User: The target is a TonB C-terminal domain-containing protein from Xanthomonadaceae.

Target sequence: MPACKTPAPDLSPFVVVVQLDAAGRIGRTWRKGNSPLSICVQKTLQGRQLPAPPQTPFLTSFELSFK

Starting antibody Fv, numbered sequentially along each chain: VH: EVQLVQSGAEVKKPGSSVKVSCKASGYTFSLYTISWVRQAPGQGLEWMGEIMPLVGFTYYAQKFQGRVTITADESTSTAYMELSSLRSEDTAVYYCARASGDVYGLFEYWGQGTLVTVSS VL: NFMLTQPHSVSESPGKTVTISCTRSSGSIGDDDVQWYQQRPGSAPTTVIYRDSERPSGVPDRFSGSIDSSSNSASLTISGLKTEDEADYYCQSGDDILQRGVFGGGTKLTVL

The two are predicted to dock like this:
Amino acid sequence: MPACKTPAPDLSPFVVVVQLDAAGRIGRTWRKGNSPLSICVQKTLQGRQLPAPPQTPFLTSFELSFK
Amino acid sequence: EVQLVQSGAEVKKPGSSVKVSCKASGYTFSLYTISWVRQAPGQGLEWMGEIMPLVGFTYYAQKFQGRVTITADESTSTAYMELSSLRSEDTAVYYCARASGDVYGLFEYWGQGTLVTVSS
Amino acid sequence: NFMLTQPHSVSESPGKTVTISCTRSSGSIGDDDVQWYQQRPGSAPTTVIYRDSERPSGVPDRFSGSIDSSSNSASLTISGLKTEDEADYYCQSGDDILQRGVFGGGTKLTVL
Repeated sequence: MPACKTPAPDLSPFVVVVQLDAAGRIGRTWRKGNSPLSICVQKTLQGRQLPAPPQTPFLTSFELSFK
Repeated sequence: EVQLVQSGAEVKKPGSSVKVSCKASGYTFSLYTISWVRQAPGQGLEWMGEIMPLVGFTYYAQKFQGRVTITADESTSTAYMELSSLRSEDTAVYYCARASGDVYGLFEYWGQGTLVTVSS
Repeated sequence: NFMLTQPHSVSESPGKTVTISCTRSSGSIGDDDVQWYQQRPGSAPTTVIYRDSERPSGVPDRFSGSIDSSSNSASLTISGLKTEDEADYYCQSGDDILQRGVFGGGTKLTVL
């Protein structure tokens, strides 16, 4: 996520939900949040490899909040 | 035996709203995106928006932003599309479609369509 | 945002081969998978090609799909045309970020 940093980013909380294929690769993604940071995080997660899930469709979420 | 069964045809006046239902069966409703796609008479398919029922996230095509509301009721396995401020140009067949669980971007199953006619 | 452009209509004789194009206006055709749907009058669309070139179970192998990066387009090819192939055909693509569910304008196939 370092590529998503800006000097004064909009840090509003957001959620990205991802769907894994049988090999654990992220395919589909969904985002709740409209900041440039949230969009960048969603883009960064697409195609990323995670551990293979026990079943498909398998969905998990990435929630980011800052103080 | 995935099925999507939509509510019946409707005739509406300009300025009113319509709410079309899409009852899903044969799969775990909350785990699949439902999209709404319309087709005006003699015209092509036009994506309106979608909902991911598990989390309630919605996306709307820019053209319909502010006029369309897509919802889902997990207890009845039913998705809804409501279009407000109807105009004659909104006369169309409205489809619900379920996304594939395995194939990125594919609308795998389709409802039978609901004709909405907007006339004075 | 991008658009997908298809010819309005194509026609060909039974037994012949037809190709329906789907040209992407911006970005690369290879960035997002392309689906093809067949729609007969009064019916909902059905899938004939997904992920650029794959056929669902039950779709005849005379239906094929391809992409061409040089013309930034996808193509649906139907060989051995039958009268039952007469229908409207739509390409579809889209991404999870900005444009979900982008459809081409549709192509009416007539089998003469």

Reply: All structures and binding outcomes discussed here are computed, not measured.

User: What does heavy Tyr104Asn + light Glu54Asn do?

Reply: The pair is predicted to be neutral. Heavy Tyr104 rests against target Gly27 and Arg28, while asparagine keeps only the Arg28 contact. Light position 54 makes no lasting contact either way. The starting design remains the reference.

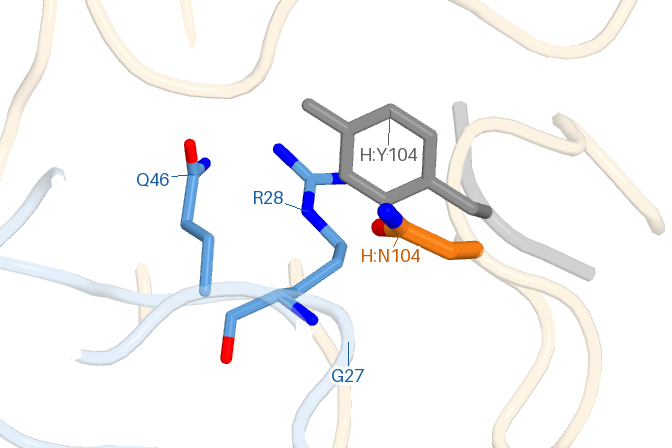
Heavy Tyr104Asn, with the old side chain gray, the new one orange and target Gly27, Arg28 and Gln46 blue. Each close-up shows one of several predicted models, with close polar atoms joined by dashes; only those that persist from model to model count as bonds in the text.

User: And heavy Asp102Gly?

Reply: No change in affinity is expected. Neither residue engages the target steadily from this CDR-H3 position.

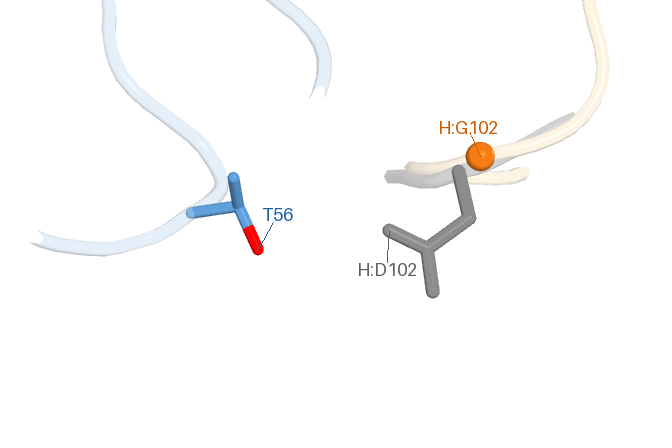
Heavy Asp102Gly with target Thr56.

User: How does heavy Ala99Gln fare?

Reply: It is predicted to be neutral. Alanine only grazes target Arg28, whereas glutamine hydrogen-bonds to it, but the added bond brings no clear advantage.

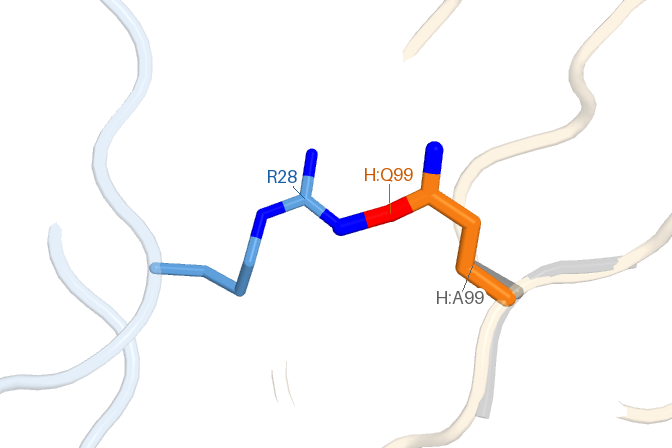
Heavy Ala99Gln beside target Arg28.

User: What about light Ile97Lys?

Reply: This mutation is expected to reduce affinity. The CDR-L3 isoleucine lies against target Gln42, Lys43 and Gln46, and its backbone hydrogen-bonds to target Arg31. The variant cannot be placed reliably, so repulsion from the target's nearby positive charges is only a possible explanation.

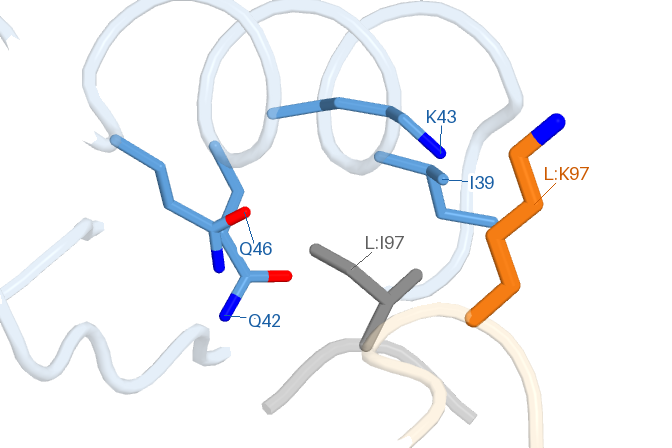
Light Ile97Lys with target Ile39, Gln42, Lys43 and Gln46.

User: What happens with heavy Thr33Ala + heavy Asp102Ala?

Reply: The calculation favors this variant, which becomes the reference. In CDR-H1, threonine's hydrogen bond to target Trp30 gives way to nonpolar packing by alanine, while heavy Ala102 just brushes target Asp21 and Gly27. Heavy Met52 loses contact with target Leu59, and heavy Gly101 its backbone bond to target Gln19. A smaller neighbor may suit the tryptophan, but neither mutation can be credited alone.

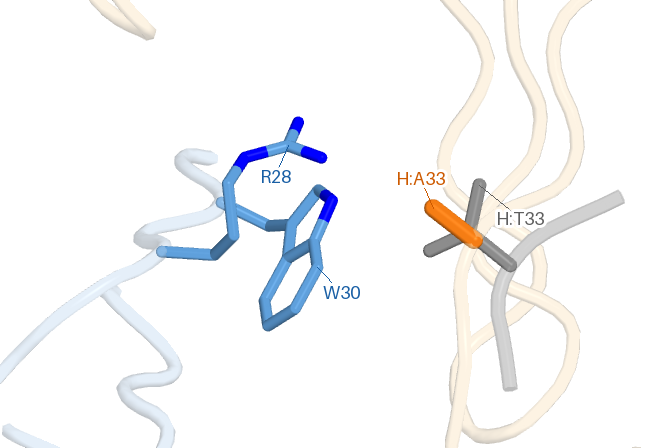
Heavy Thr33Ala with target Arg28 and Trp30.

User: And heavy Met52Ser + heavy Phe57Tyr?

Reply: Together they are predicted to be strongly deleterious. Both original CDR-H2 residues touch target Trp30, and the phenylalanine also meets target Val15, Arg31 and Lys32. More polar side chains may spoil this packing, though there is no dependable model of the variant and the two effects cannot be separated.

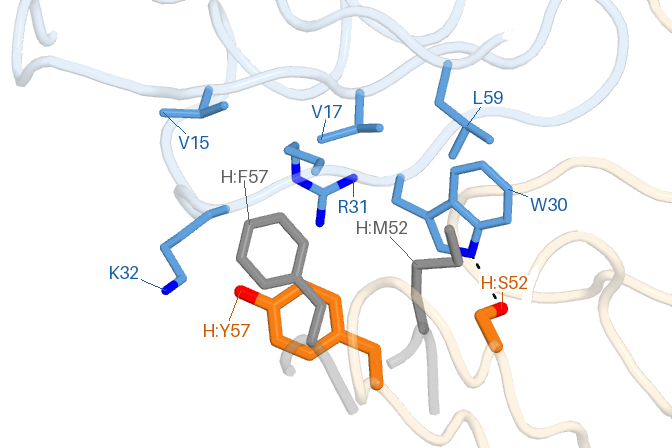
Heavy Met52Ser + heavy Phe57Tyr with target Val15, Val17, Trp30, Arg31, Lys32 and Leu59.

User: What does heavy Met52Leu do?

Reply: It is predicted to be neutral. Leucine preserves the contact with target Trp30 and also reaches target Leu59, suggesting that either hydrophobic side chain serves. The reference keeps methionine.

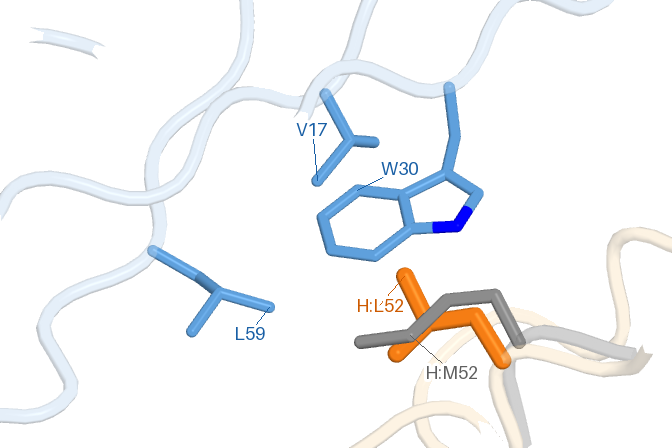
Heavy Met52Leu with target Val17, Trp30 and Leu59.

User: How about heavy Ser100Asn + light Asp96Thr?

Reply: Affinity is expected to stay about level. Heavy position 100 loses a marginal contact with target Arg28. Light Asp96 forms a salt bridge with that arginine and hydrogen bonds with target Thr29 and Gln42, whereas threonine merely leans on Gln42. However, light Ile97 and Gln99 gain hydrogen bonds to target Arg31, and the isoleucine shifts onto target Ile39, which may compensate.

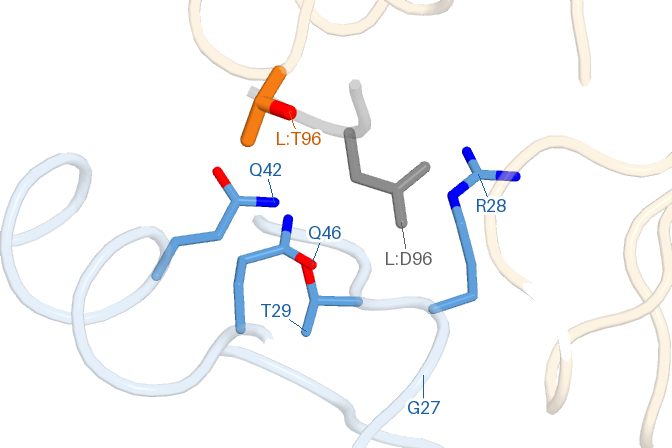
Light Asp96Thr with target Gly27, Arg28, Thr29, Gln42 and Gln46.

User: And heavy Ser100Met?

Reply: The calculation neither favors nor disfavors it. Serine hardly reaches target Arg28, and the longer methionine finds no steady partner.

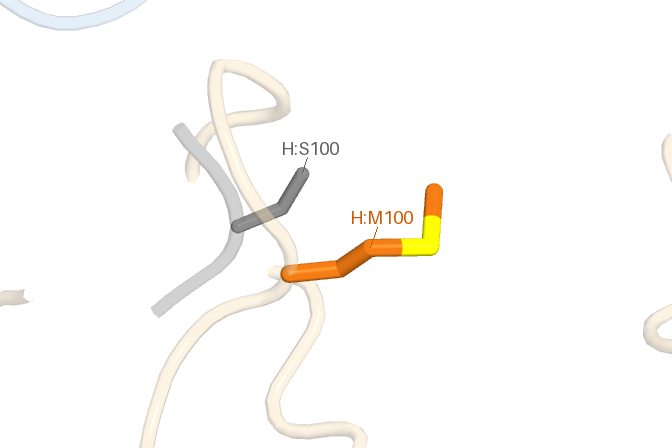
Heavy Ser100Met, with no target residue close enough to draw.

User: What is the effect of heavy Ala102Leu?

Reply: It is expected to enhance affinity greatly, and this variant becomes the reference. Where alanine only skimmed the surface, leucine settles against Gln19 and Asp21 on a target strand, probably covering the carbon portions of these polar side chains. The backbone of heavy Ser100 also gains a hydrogen bond to target Arg28. Light Arg100 now sits near target Arg31 instead of Arg28, trading one like-charge neighbor for another.

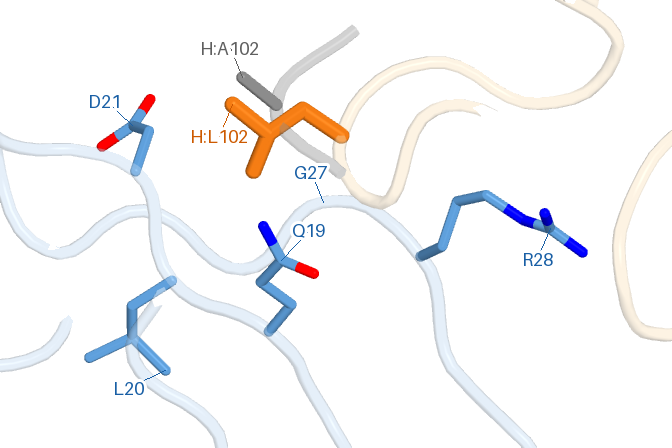
Heavy Ala102Leu with target Gln19, Leu20, Asp21, Gly27 and Arg28.

User: What about heavy Gly101Asp?

Reply: It is strongly disfavored by the calculation. Glycine makes a backbone-to-backbone hydrogen bond with target Arg28. Aspartate loses that bond and lies against target Gln19, which heavy Leu102 no longer contacts. The loop may need glycine's small size and flexibility to seat itself.

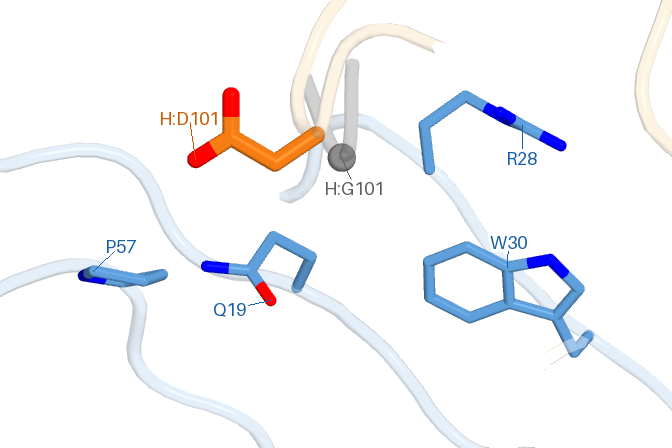
Heavy Gly101Asp with target Gln19, Arg28, Trp30 and Pro57.

User: How does light Ile97Thr compare?

Reply: This mutation is predicted to be neutral. Threonine, beta-branched like isoleucine, retains the packing against Gln42 and Lys43 on the target helix and adds a backbone hydrogen bond to target Arg31. The reference is unchanged.

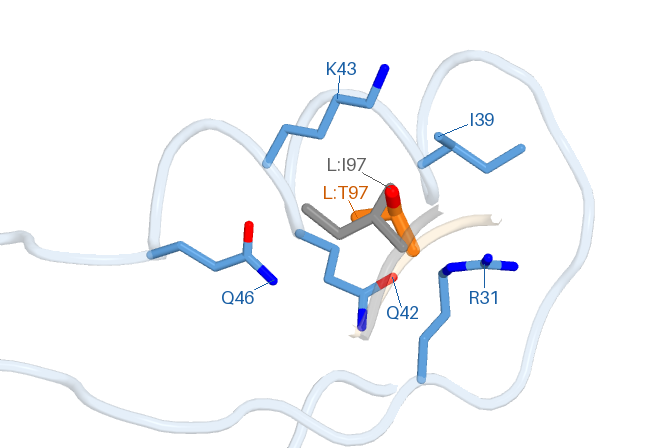
Light Ile97Thr with target Arg31, Ile39, Gln42, Lys43 and Gln46.

User: And heavy Tyr59Phe + heavy Ser100Arg?

Reply: The pair is expected to reduce affinity sharply. Phenylalanine still touches target Trp30 but lacks the hydroxyl that bonded to the backbone of target Arg31. The new arginine finds no stable contact, and heavy positions 100 and 101 both lose their backbone bonds to target Arg28. New contacts from light Ile97 and Gln99 apparently cannot compensate. Either mutation, or both, could be responsible.

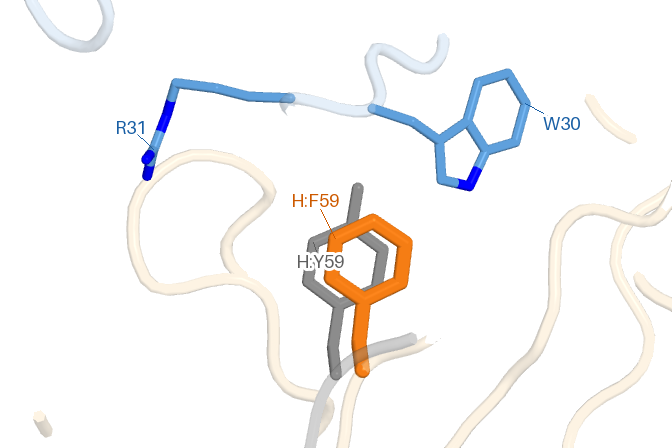
Heavy Tyr59Phe with target Trp30 and Arg31.

User: What does heavy Ala33Val do?

Reply: It is predicted to be highly deleterious. Both residues contact target Trp30, and heavy Phe57 even gains target Val17, so the contacts do not explain the result. Valine is branched like the original threonine, and that shape may fit poorly here.

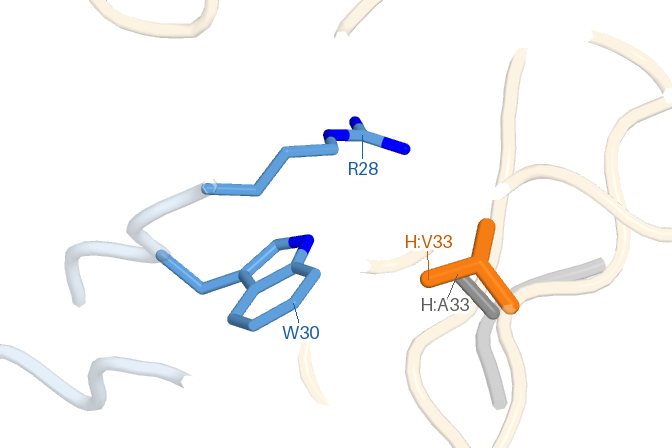
Heavy Ala33Val with target Arg28 and Trp30.

User: How about light Ile97Gln?

Reply: The calculation disfavors it. Glutamine gains a backbone bond to target Arg31 but leaves target Gln42 and Lys43 for Ile39. Neighboring light Asp96 loses its packing against target Arg28 and Thr29 and its bond to the latter's backbone, suggesting that the longer side chain unsettles the loop.

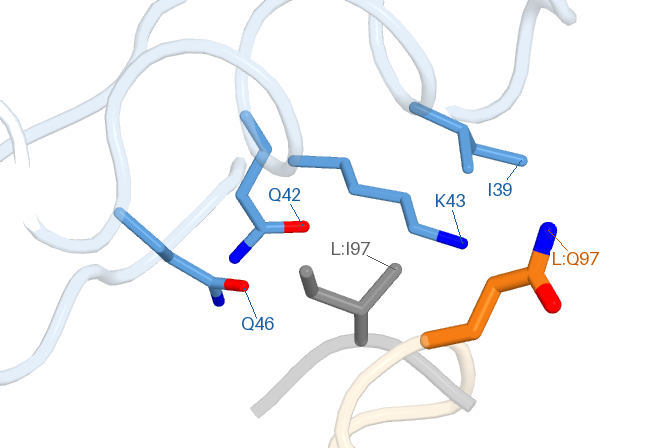
Light Ile97Gln with target Ile39, Gln42, Lys43 and Gln46.

User: And heavy Ala99Arg?

Reply: A large reduction in affinity is expected. Alanine sits at the edge of target Arg28, so a second arginine could bring crowding and charge repulsion. That remains an inference, because the variant's binding geometry is uncertain.

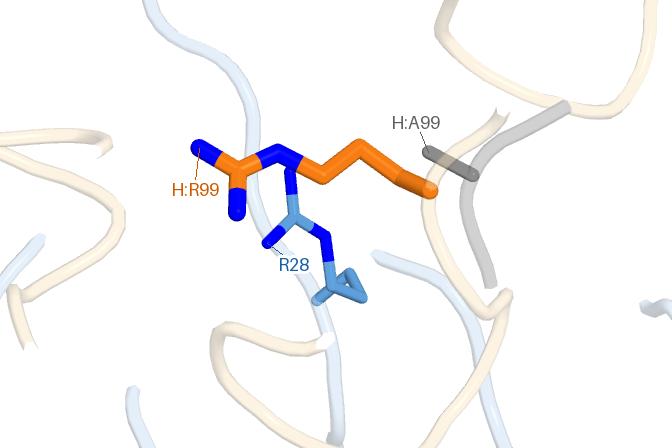
Heavy Ala99Arg beside target Arg28.

User: What happens with heavy Leu54Tyr + heavy Leu102Asp?

Reply: This variant is heavily disfavored by the calculation. In CDR-H2, tyrosine keeps leucine's contact with target Leu59 and adds target Val17. The aspartate, however, gives up close packing with target Gln19 and Asp21 and brings a like charge near the latter. That is a plausible cause, though the tyrosine may contribute.

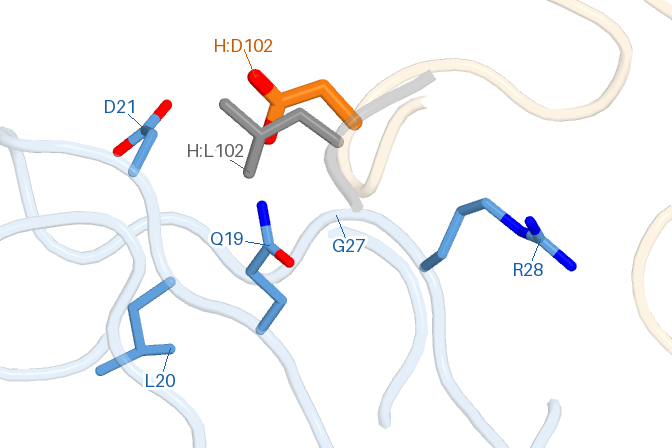
Heavy Leu102Asp with target Gln19, Leu20, Asp21, Gly27 and Arg28.

User: Which variant ranks best overall?

Reply: Heavy Thr33Ala + heavy Asp102Leu, written relative to the start. It is expected to enhance affinity greatly over that design, and its interface is modelled with confidence.

Final sequence: VH: EVQLVQSGAEVKKPGSSVKVSCKASGYTFSLYAISWVRQAPGQGLEWMGEIMPLVGFTYYAQKFQGRVTITADESTSTAYMELSSLRSEDTAVYYCARASGLVYGLFEYWGQGTLVTVSS VL: NFMLTQPHSVSESPGKTVTISCTRSSGSIGDDDVQWYQQRPGSAPTTVIYRDSERPSGVPDRFSGSIDSSSNSASLTISGLKTEDEADYYCQSGDDILQRGVFGGGTKLTVL

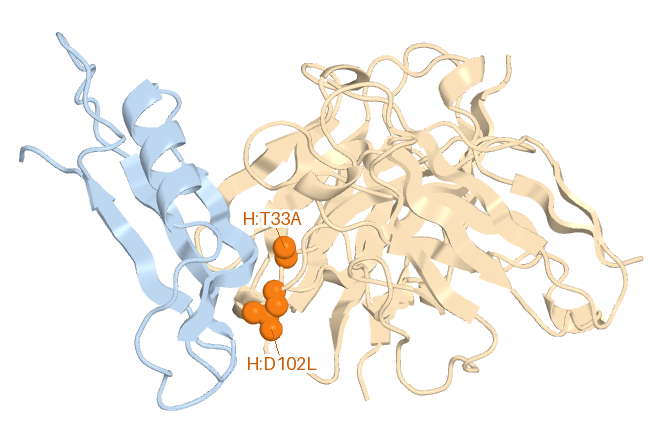
The whole final complex, with the target pale blue, the binder pale orange and side chains that differ from the start as orange spheres.

User: What does this target want from a binder?

Reply: The predictions favor an interface built around target Arg28 and Trp30. Heavy Glu50 bonds to both, and light Asp96 offers the arginine a second salt bridge, though one that appears replaceable. Around the tryptophan, they favor a small alanine at heavy 33, methionine or leucine at heavy 52, and the aromatic heavy Phe57 and Tyr59.

In CDR-H3, the preferred arrangement is glycine at heavy 101, bonding through its backbone to target Arg28, followed by leucine at heavy 102 against target Gln19 and Asp21. At light 97, isoleucine or threonine suits the target helix.

The calculation disfavors valine at heavy 33, arginine at heavy 99, aspartate at heavy 101, and lysine or glutamine at light 97. It also disfavors the paired mutations that put more polar residues at heavy 52 and 57, remove hydrogen bonds to target Arg28 and Arg31, or sacrifice the packing of heavy Leu102.